Designing a minibinder for an Aureimonas BLUF domain

Let's begin with the surface the binder covers on our target, a BLUF domain-containing protein from Aureimonas. At one end, a helix leads into a loop with exposed backbone. The loop runs into a strand of a sheet bearing hydrophobic side chains, and beyond that lies a helix with both nonpolar and charged residues.

The target sequence is: MNEEPLHTICYISMLLEEIPQRDVKRLAATFSASNLEVGITGCMGIRRREVMQVLEGPRDVVEDLFRRIQVDSRHVGITLMVSTGILRRRFDGWGMTELPYGAVVAVADQIRGIHGR

We start from this 72-residue, three-helix minibinder: EDPVEEYFGEEYYLFYLEATEAQFRELQEELERELRASSDEEERRRLREDIEVAKRNRRYFREKMERWERSQ

Modelled complex:
Amino acid sequence: MNEEPLHTICYISMLLEEIPQRDVKRLAATFSASNLEVGITGCMGIRRREVMQVLEGPRDVVEDLFRRIQVDSRHVGITLMVSTGILRRRFDGWGMTELPYGAVVAVADQIRGIHGR
Amino acid sequence: EDPVEEYFGEEYYLFYLEATEAQFRELQEELERELRASSDEEERRRLREDIEVAKRNRRYFREKMERWERSQ
């Protein structure tokens, strides 16, 4: 059975308020559960108020999720860094894994570099 | 430093600020059309909130563009 084409996005945003690490963990767990239900996998990193996320899944699902992210009142400055088709998930099995911020940046750079080939 | 500027570099920074502001303008316009077509009060309330978030993002990017221009 052929799967639907996969899509990935990466975005940066700024939380309006810095949140405690426990609340970051709680947020990631909530996203992971919701994401897996709709076929989204990915990672996130937070550095003070800076947020970076990589999301993977069927294109229409990823685009719908990004629309909801764009109108989420907890952050501002949502900037799409990468949006492209992909062949395989990098985070299969993880609805939202928390990584150090710099590691998420490195993932975004890898996605950009590969698509130029 | 702005993480967007760090990621894209100075050369493309203004382009990304302008493009993203325009994306939020289009989103705001779409949400406003949806509001005009909606008769459900709970949906209308949610749409008004979403419109305000889109407007806030547009202001954010316009302020960044103004700051960039002053620094040139």

The binder's first helix sets Pro3, Val4, Tyr7 and Phe8 against the target's sheet, with Tyr7 also reaching the helix that carries Asp109 and Arg112. Its second helix meets the target's Arg67 and Gln70, and its third follows the target from Val71 to Ile78.

All the structures and outcomes we'll see come from computational prediction and assessment of the interface, not from measurement. Each trial makes substitutions in the baseline, the best design so far, and is compared with it.

Trial 1. We change Glu1 to Met and Tyr12 to Asn, and the pair outperforms the starting design in silico. Glu1 grazes the target's Glu50, so replacing it may relieve a little repulsion. Yet neither new residue holds a steady target contact, and the binder's Tyr7 loses some of its own, so the contacts offer little explanation. Both substitutions enter the baseline, and we cannot separate their effects.

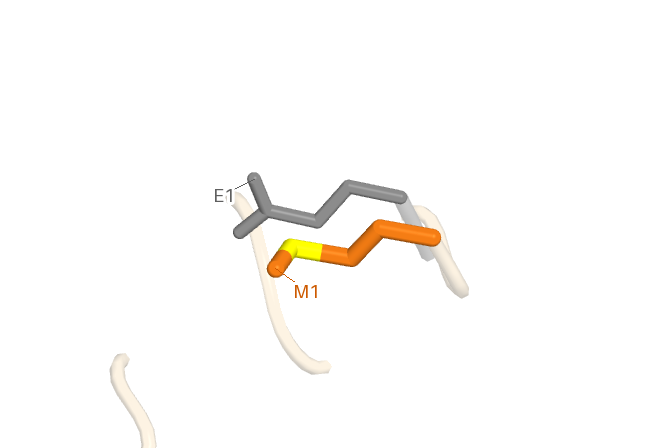
Glu1 to Met, with no target residue near enough to draw; close-ups show old side chains in gray, new ones in orange and target residues in blue. Throughout, dashed lines are the polar contacts of just the one model drawn; the text follows the consensus of the predictions, so the two can differ.

Trial 2. Tyr16 to Arg, in the second helix, is predicted to be advantageous. The tyrosine only brushes the target's Leu80, and the arginine has no stable partner in this model. The binder's Tyr7 gains a backbone hydrogen bond with the target's Arg112 but loses packing on Ile12 and Val105, leaving the cause unclear. We keep Arg16.

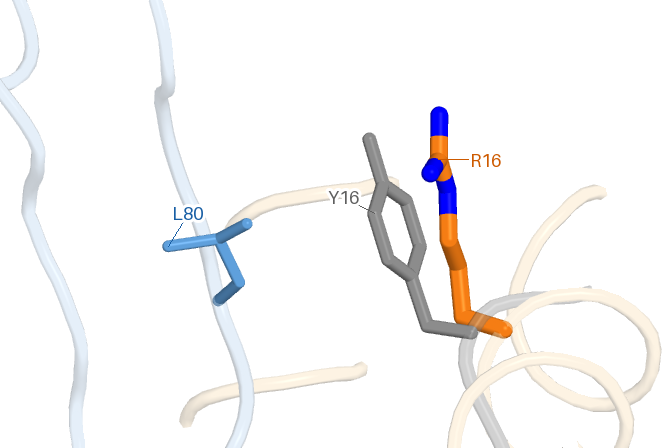
Tyr16 to Arg, beside the target's Leu80.

Trial 3. Val4 to His, in the first helix, underperforms in silico. Valine packs against the target's Thr79. Histidine keeps that contact, reaches Ile12, and hydrogen bonds to Thr79 and the Gly77 backbone. Meanwhile, the binder's Pro3 comes off Ile12. Perhaps the new bonds don't repay that loss and the cost of burying a polar ring. Val4 stays.

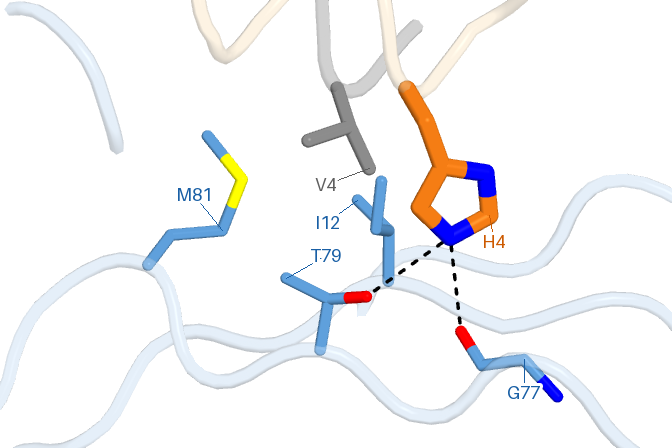
Val4 to His, with the target's Ile12, Gly77, Thr79 and Met81.

Trial 4. Leu27 to Pro is predicted to be severely damaging. Leucine rests on the target's Arg67 and Gln70, which proline scarcely reaches, and a salt bridge from the binder's Glu34 to Arg67 disappears. Proline also lacks the backbone hydrogen that a helix needs, so it probably distorts the second helix as well. We leave the baseline alone.

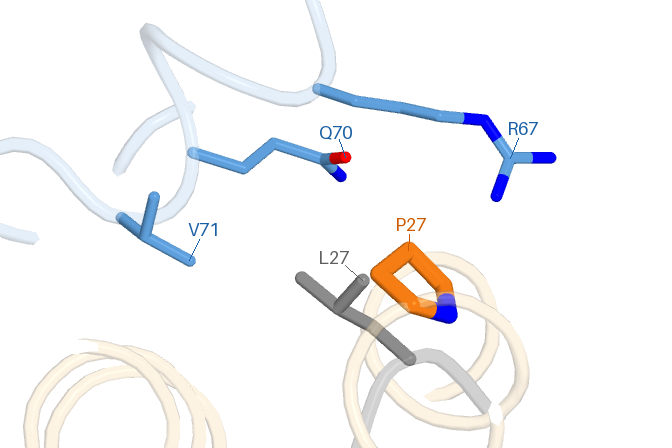
Leu27 to Pro, facing the target's Arg67, Gln70 and Val71.

Trial 5. With Asn57 to His, in the third helix, the design underperforms badly in silico. Asparagine sits against the target's Val76 and hydrogen bonds to the backbone of Gly77 and Ile78. The histidine variant cannot be placed reliably on the target. A small amide likely fits this backbone in a way a bulkier ring cannot, and Asn57 remains.

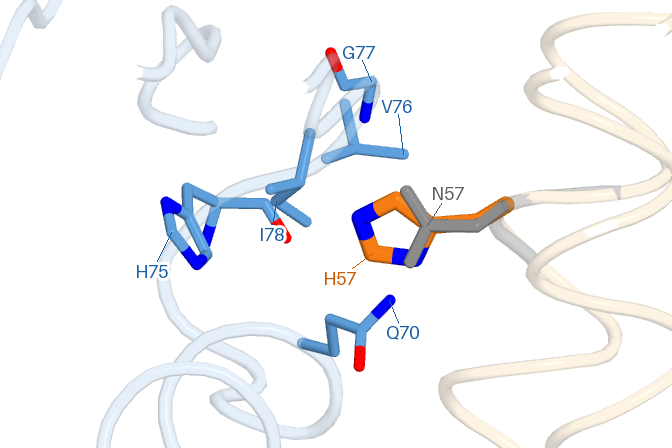
Asn57 to His, laid onto the earlier design's pose, with the target's Gln70 and His75 through Ile78.

Trial 6. Thr20 to Ala outperforms the baseline in silico. Threonine lightly touches the target's Ile78 and Thr79, and alanine just Thr79. Farther away, the binder's Tyr7 gains packing on Val105 and a hydrogen bond to Asp109, while giving up its backbone bond with Arg112. Alanine favors helices and takes little room, which may help the binder settle. Ala20 is carried forward.

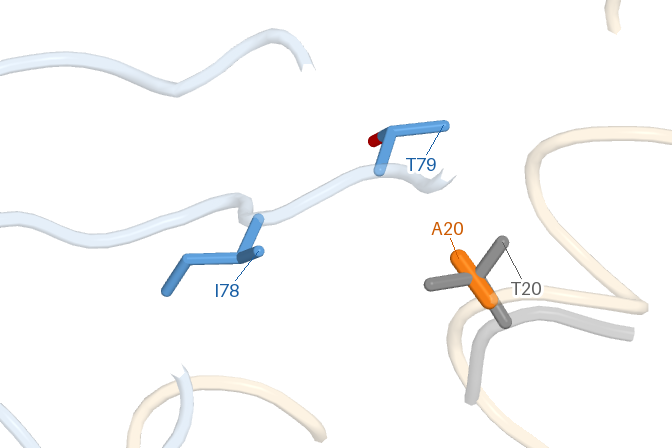
Thr20 to Ala, near the target's Ile78 and Thr79.

Trial 7. For Phe24 to Tyr, the prediction is a damaging one. Both rings pack on the target's Gln70 and Ile78, and the added hydroxyl hydrogen bonds to the Gln70 backbone. However, the binder's Asn57 loses its bond to the Ile78 backbone, so the exchange may bring no net benefit. The baseline is unchanged.

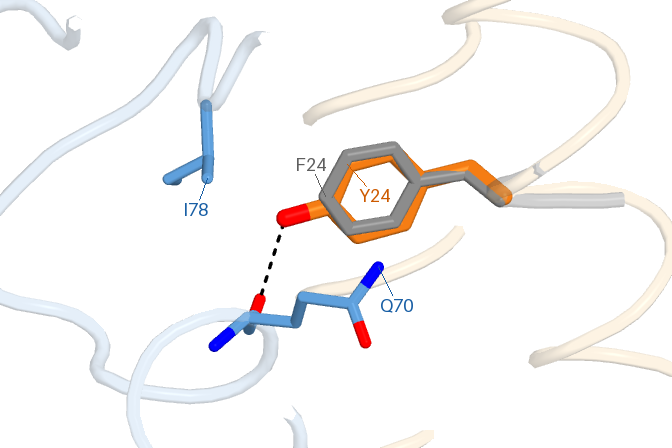
Phe24 to Tyr, with the target's Gln70 and Ile78.

Trial 8. Together, Glu11 to Asp and Glu41 to Pro are predicted to be tolerated, leaving the design about level with the baseline. Neither position, in the second and third helices respectively, engages the target steadily before or after, which probably explains the indifference. We adopt neither.

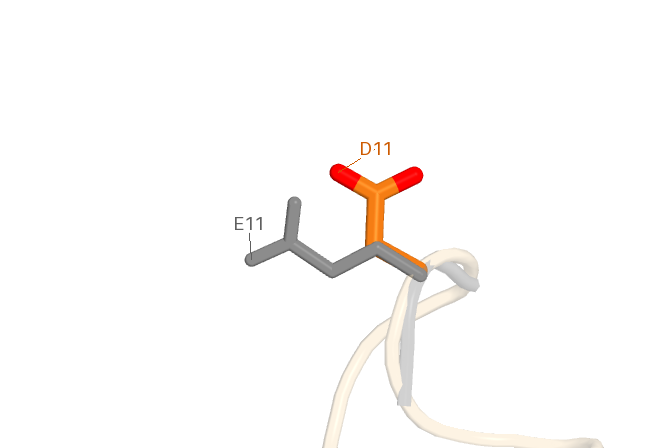
Glu11 to Asp, with no target residue close enough to show.

Trial 9. Next come Tyr7 to Glu, Glu30 to Asp and Tyr60 to Leu, a combination that underperforms drastically in silico. In the baseline, Tyr7 packs on the target's Met81, Val105, Ala108 and Arg112, and hydrogen bonds to that helix. Glu30 forms a salt bridge with Arg67, and Tyr60 covers Val76 and Gly77. The variant has no dependable binding position. Losing either ring or shortening the acid could each hurt, so we can't single one out, and all are discarded.

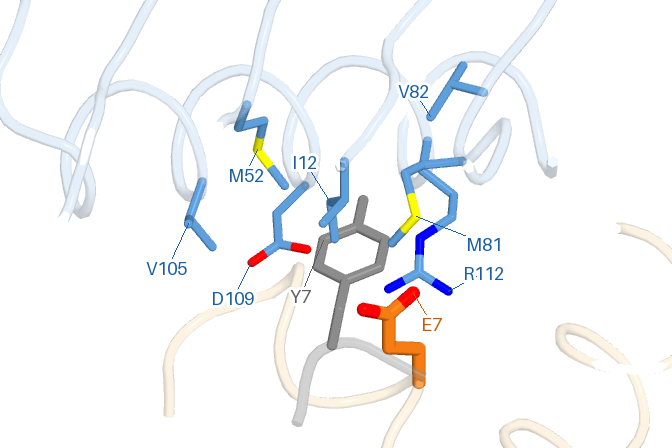
Tyr7 to Glu, laid onto the earlier design's pose, with the target's Ile12, Met52, Met81, Val82, Val105, Asp109 and Arg112.

Trial 10. Phe8 to Ala, Phe24 to Tyr and Arg25 to Glu are predicted to be advantageous as a group. Alanine largely gives up Phe8's contact with the target's Met81, but the binder's Val4 now packs on Met81 and Ile12, and Tyr7 on Met52. Removing the ring may let the first helix sit closer to the sheet. Tyr24 makes the same hydrogen bond trade as in trial 7, and position 25 has no steady contact either way. Since Tyr24 underperformed alone, its companions probably matter, though neither is isolated. All three join the baseline.

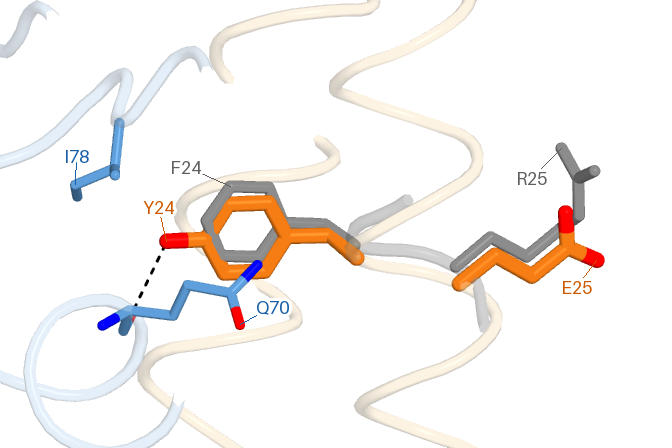
Phe24 to Tyr and Arg25 to Glu, with the target's Gln70 and Ile78.

Trial 11. Phe61 to Leu makes little difference in silico. Phenylalanine lies against the target's Gly77, whereas leucine only skims Gly77 and Thr79, and the binder's Arg56 picks up packing on Ser73. The ring appears dispensable, but with nothing gained overall, Phe61 stays.

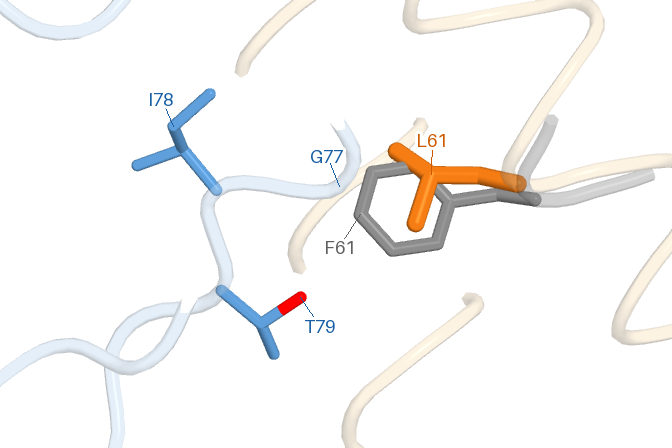
Phe61 to Leu, near the target's Gly77, Ile78 and Thr79.

Trial 12. Arg56 to Lys is predicted to be tolerated, with no clear change either way. Arginine hydrogen bonds to the backbone of the target's Ser73 and His75, while lysine merely grazes the target's Leu16. Those bonds may be worth little, perhaps because water competes for them. We retain Arg56.

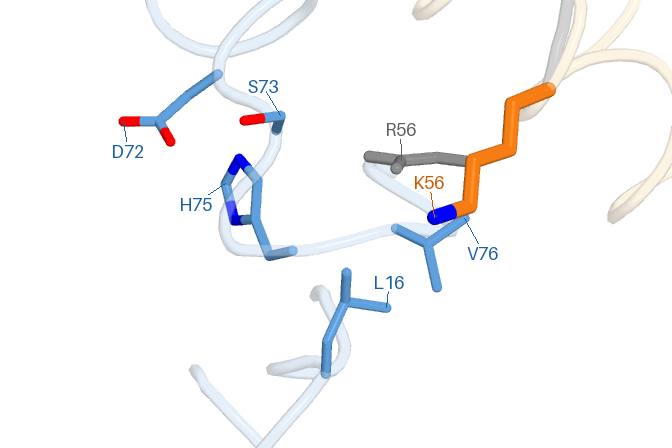
Arg56 to Lys, with the target's Leu16, Asp72, Ser73, His75 and Val76.

Trial 13. Pro3 to Lys underperforms by a wide margin in silico. Proline nestles against the target's Ile12, Met14 and Glu50. Lysine reaches Ile12 and Tyr101 but brings a positive charge close to Arg47. The binder's Glu6 loses its salt bridge to Arg47, and Val4 loses Ile12 and Met81. Repulsion and poorer fit plausibly unseat this end of the helix, so Pro3 is kept.

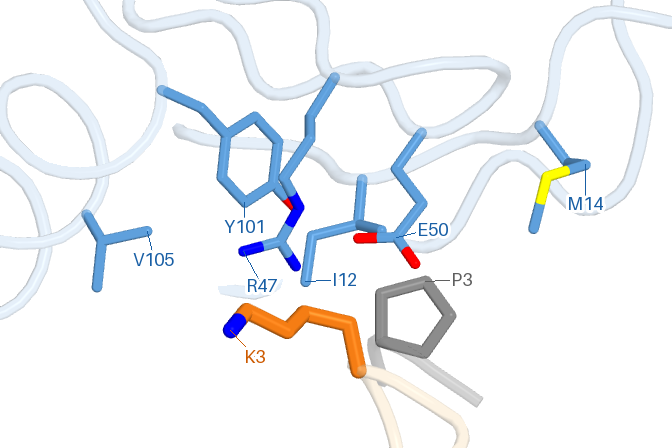
Pro3 to Lys, among the target's Ile12, Met14, Arg47, Glu50, Tyr101 and Val105.

Trial 14. Leu27 to Ala is predicted to be damaging. Leucine's packing on the target's Arg67 and Gln70 dwindles to a light touch on Gln70, and the binder's Tyr7 loses a hydrogen bond to Arg112. Because alanine suits a helix, this suggests that leucine's bulk matters in itself, with proline's larger penalty in trial 4 reflecting added backbone strain. Leu27 stays.

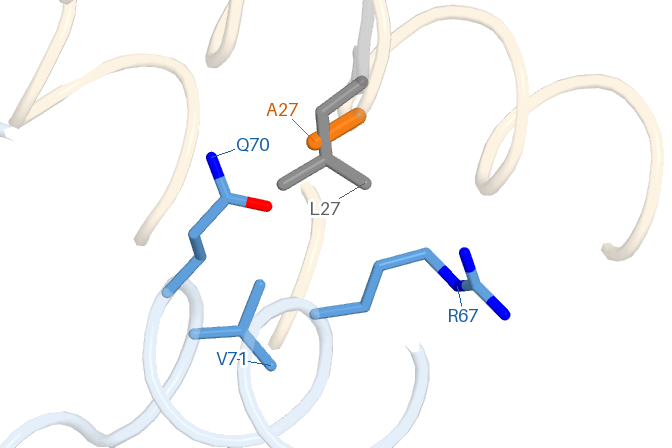
Leu27 to Ala, opposite the target's Arg67, Gln70 and Val71.

Trial 15. Combining Arg16 to Phe, Ala20 to Ile and Glu30 to Tyr is predicted to be highly damaging. In the current baseline, Arg16 packs on the target's Met81 and hydrogen bonds to the Leu80 and Met81 backbone. Ala20 sits lightly by Ile78 and Thr79, and Glu30 pairs with Arg67. No trustworthy arrangement emerges for the variant. Lost polar bonds or crowding could be responsible, and we take none of these substitutions forward.

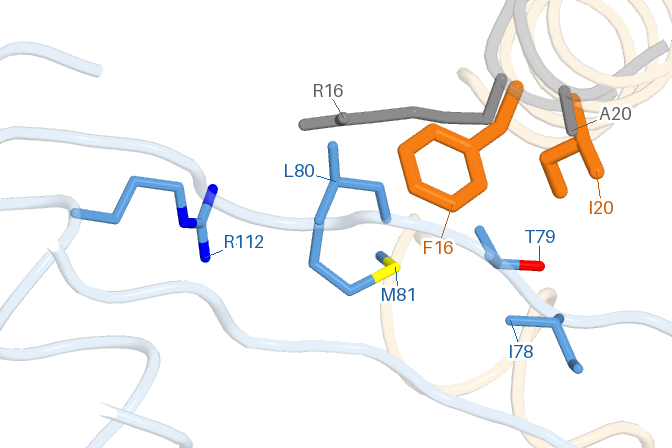
Arg16 to Phe and Ala20 to Ile, with the target's Ile78 through Met81 and Arg112.

Trial 16. With Val53 to Thr, Arg56 to Gln and Asn57 to His, the design greatly underperforms in silico. Val53 normally packs on the target's Val71 and Ser73, while Arg56 and Asn57 bond to the loop backbone. How the variant would dock is left uncertain. His57 did this alone in trial 5 and may be sufficient here, so we learn little about the other two. The baseline stands.

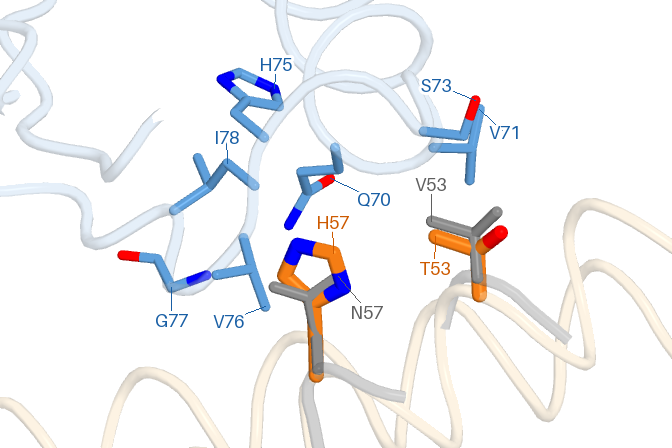
Asn57 to His and Val53 to Thr, laid onto the earlier design's pose, with the target's Gln70, Val71, Ser73 and His75 through Ile78.

Trial 17. Arg16 to Asp is predicted to be very damaging. Arginine lies near the target's Arg112, so an acid might look attractive. But aspartate makes no lasting contact, the binder shifts, and its Val4 loses the target's Ile12, Thr79 and Met81. Arginine's reach and its ability to donate hydrogen bonds to the Leu80 and Met81 backbone apparently outweigh the nearby like charge. We keep Arg16.

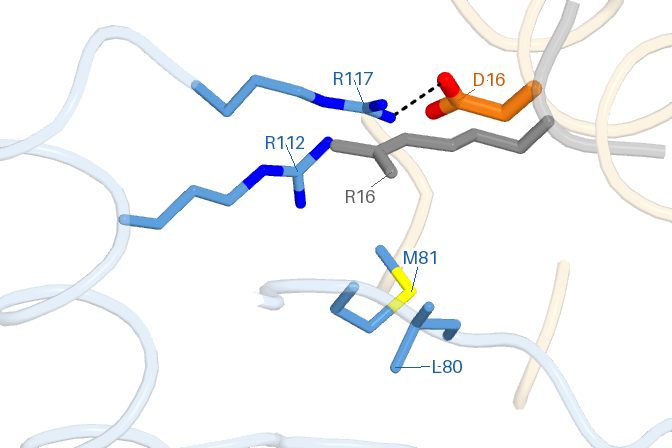
Arg16 to Asp, with the target's Leu80, Met81, Arg112 and Arg117.

The best design, then, comes from trial 10. It carries Met1, Ala8, Asn12, Arg16, Ala20, Tyr24 and Glu25, far outperforms the start in silico, and has a confidently predicted interface.

Its sequence is: MDPVEEYAGEENYLFRLEAAEAQYEELQEELERELRASSDEEERRRLREDIEVAKRNRRYFREKMERWERSQ

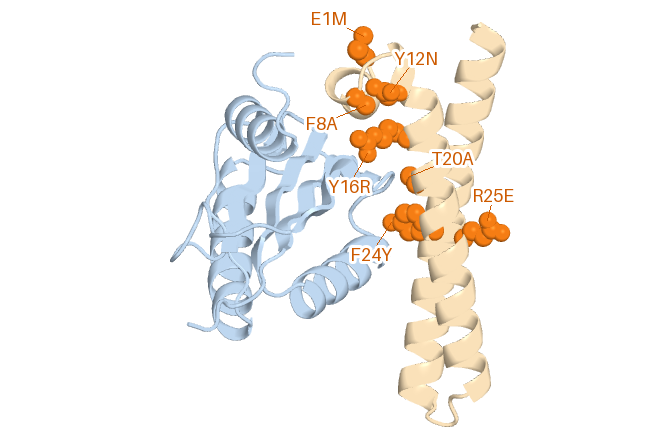
The final complex, with the target pale blue, the binder pale orange and side chains that differ from the start as orange spheres.

So what does this target want? Over its sheet, around Ile12 and Met81, the predictions favor compact nonpolar residues at binder positions 3 and 4. Beside them, Tyr7 bridges to the target's Asp109 and Arg112, though it was never changed alone. Along the target's Leu80 and Met81 backbone, they favor a long hydrogen bond donor, Arg16, with a small residue at binder position 20.

At the target's Arg67 and Gln70, the predictions favor leucine's bulk at binder position 27, and against the Gly77 backbone, the small amide of Asn57. The binder's Glu30 salt bridge and its Val53 and Tyr60 packing persist, but their separate worth is untested. Tyr24 is favored only in company with Ala8 and Glu25, while positions 56 and 61 allow conservative changes.

The predictions argue against lysine at binder position 3, histidine at 4 or 57, aspartate at 16, and proline or alanine at 27. They also caution against adding a hydrogen bond without checking what it displaces.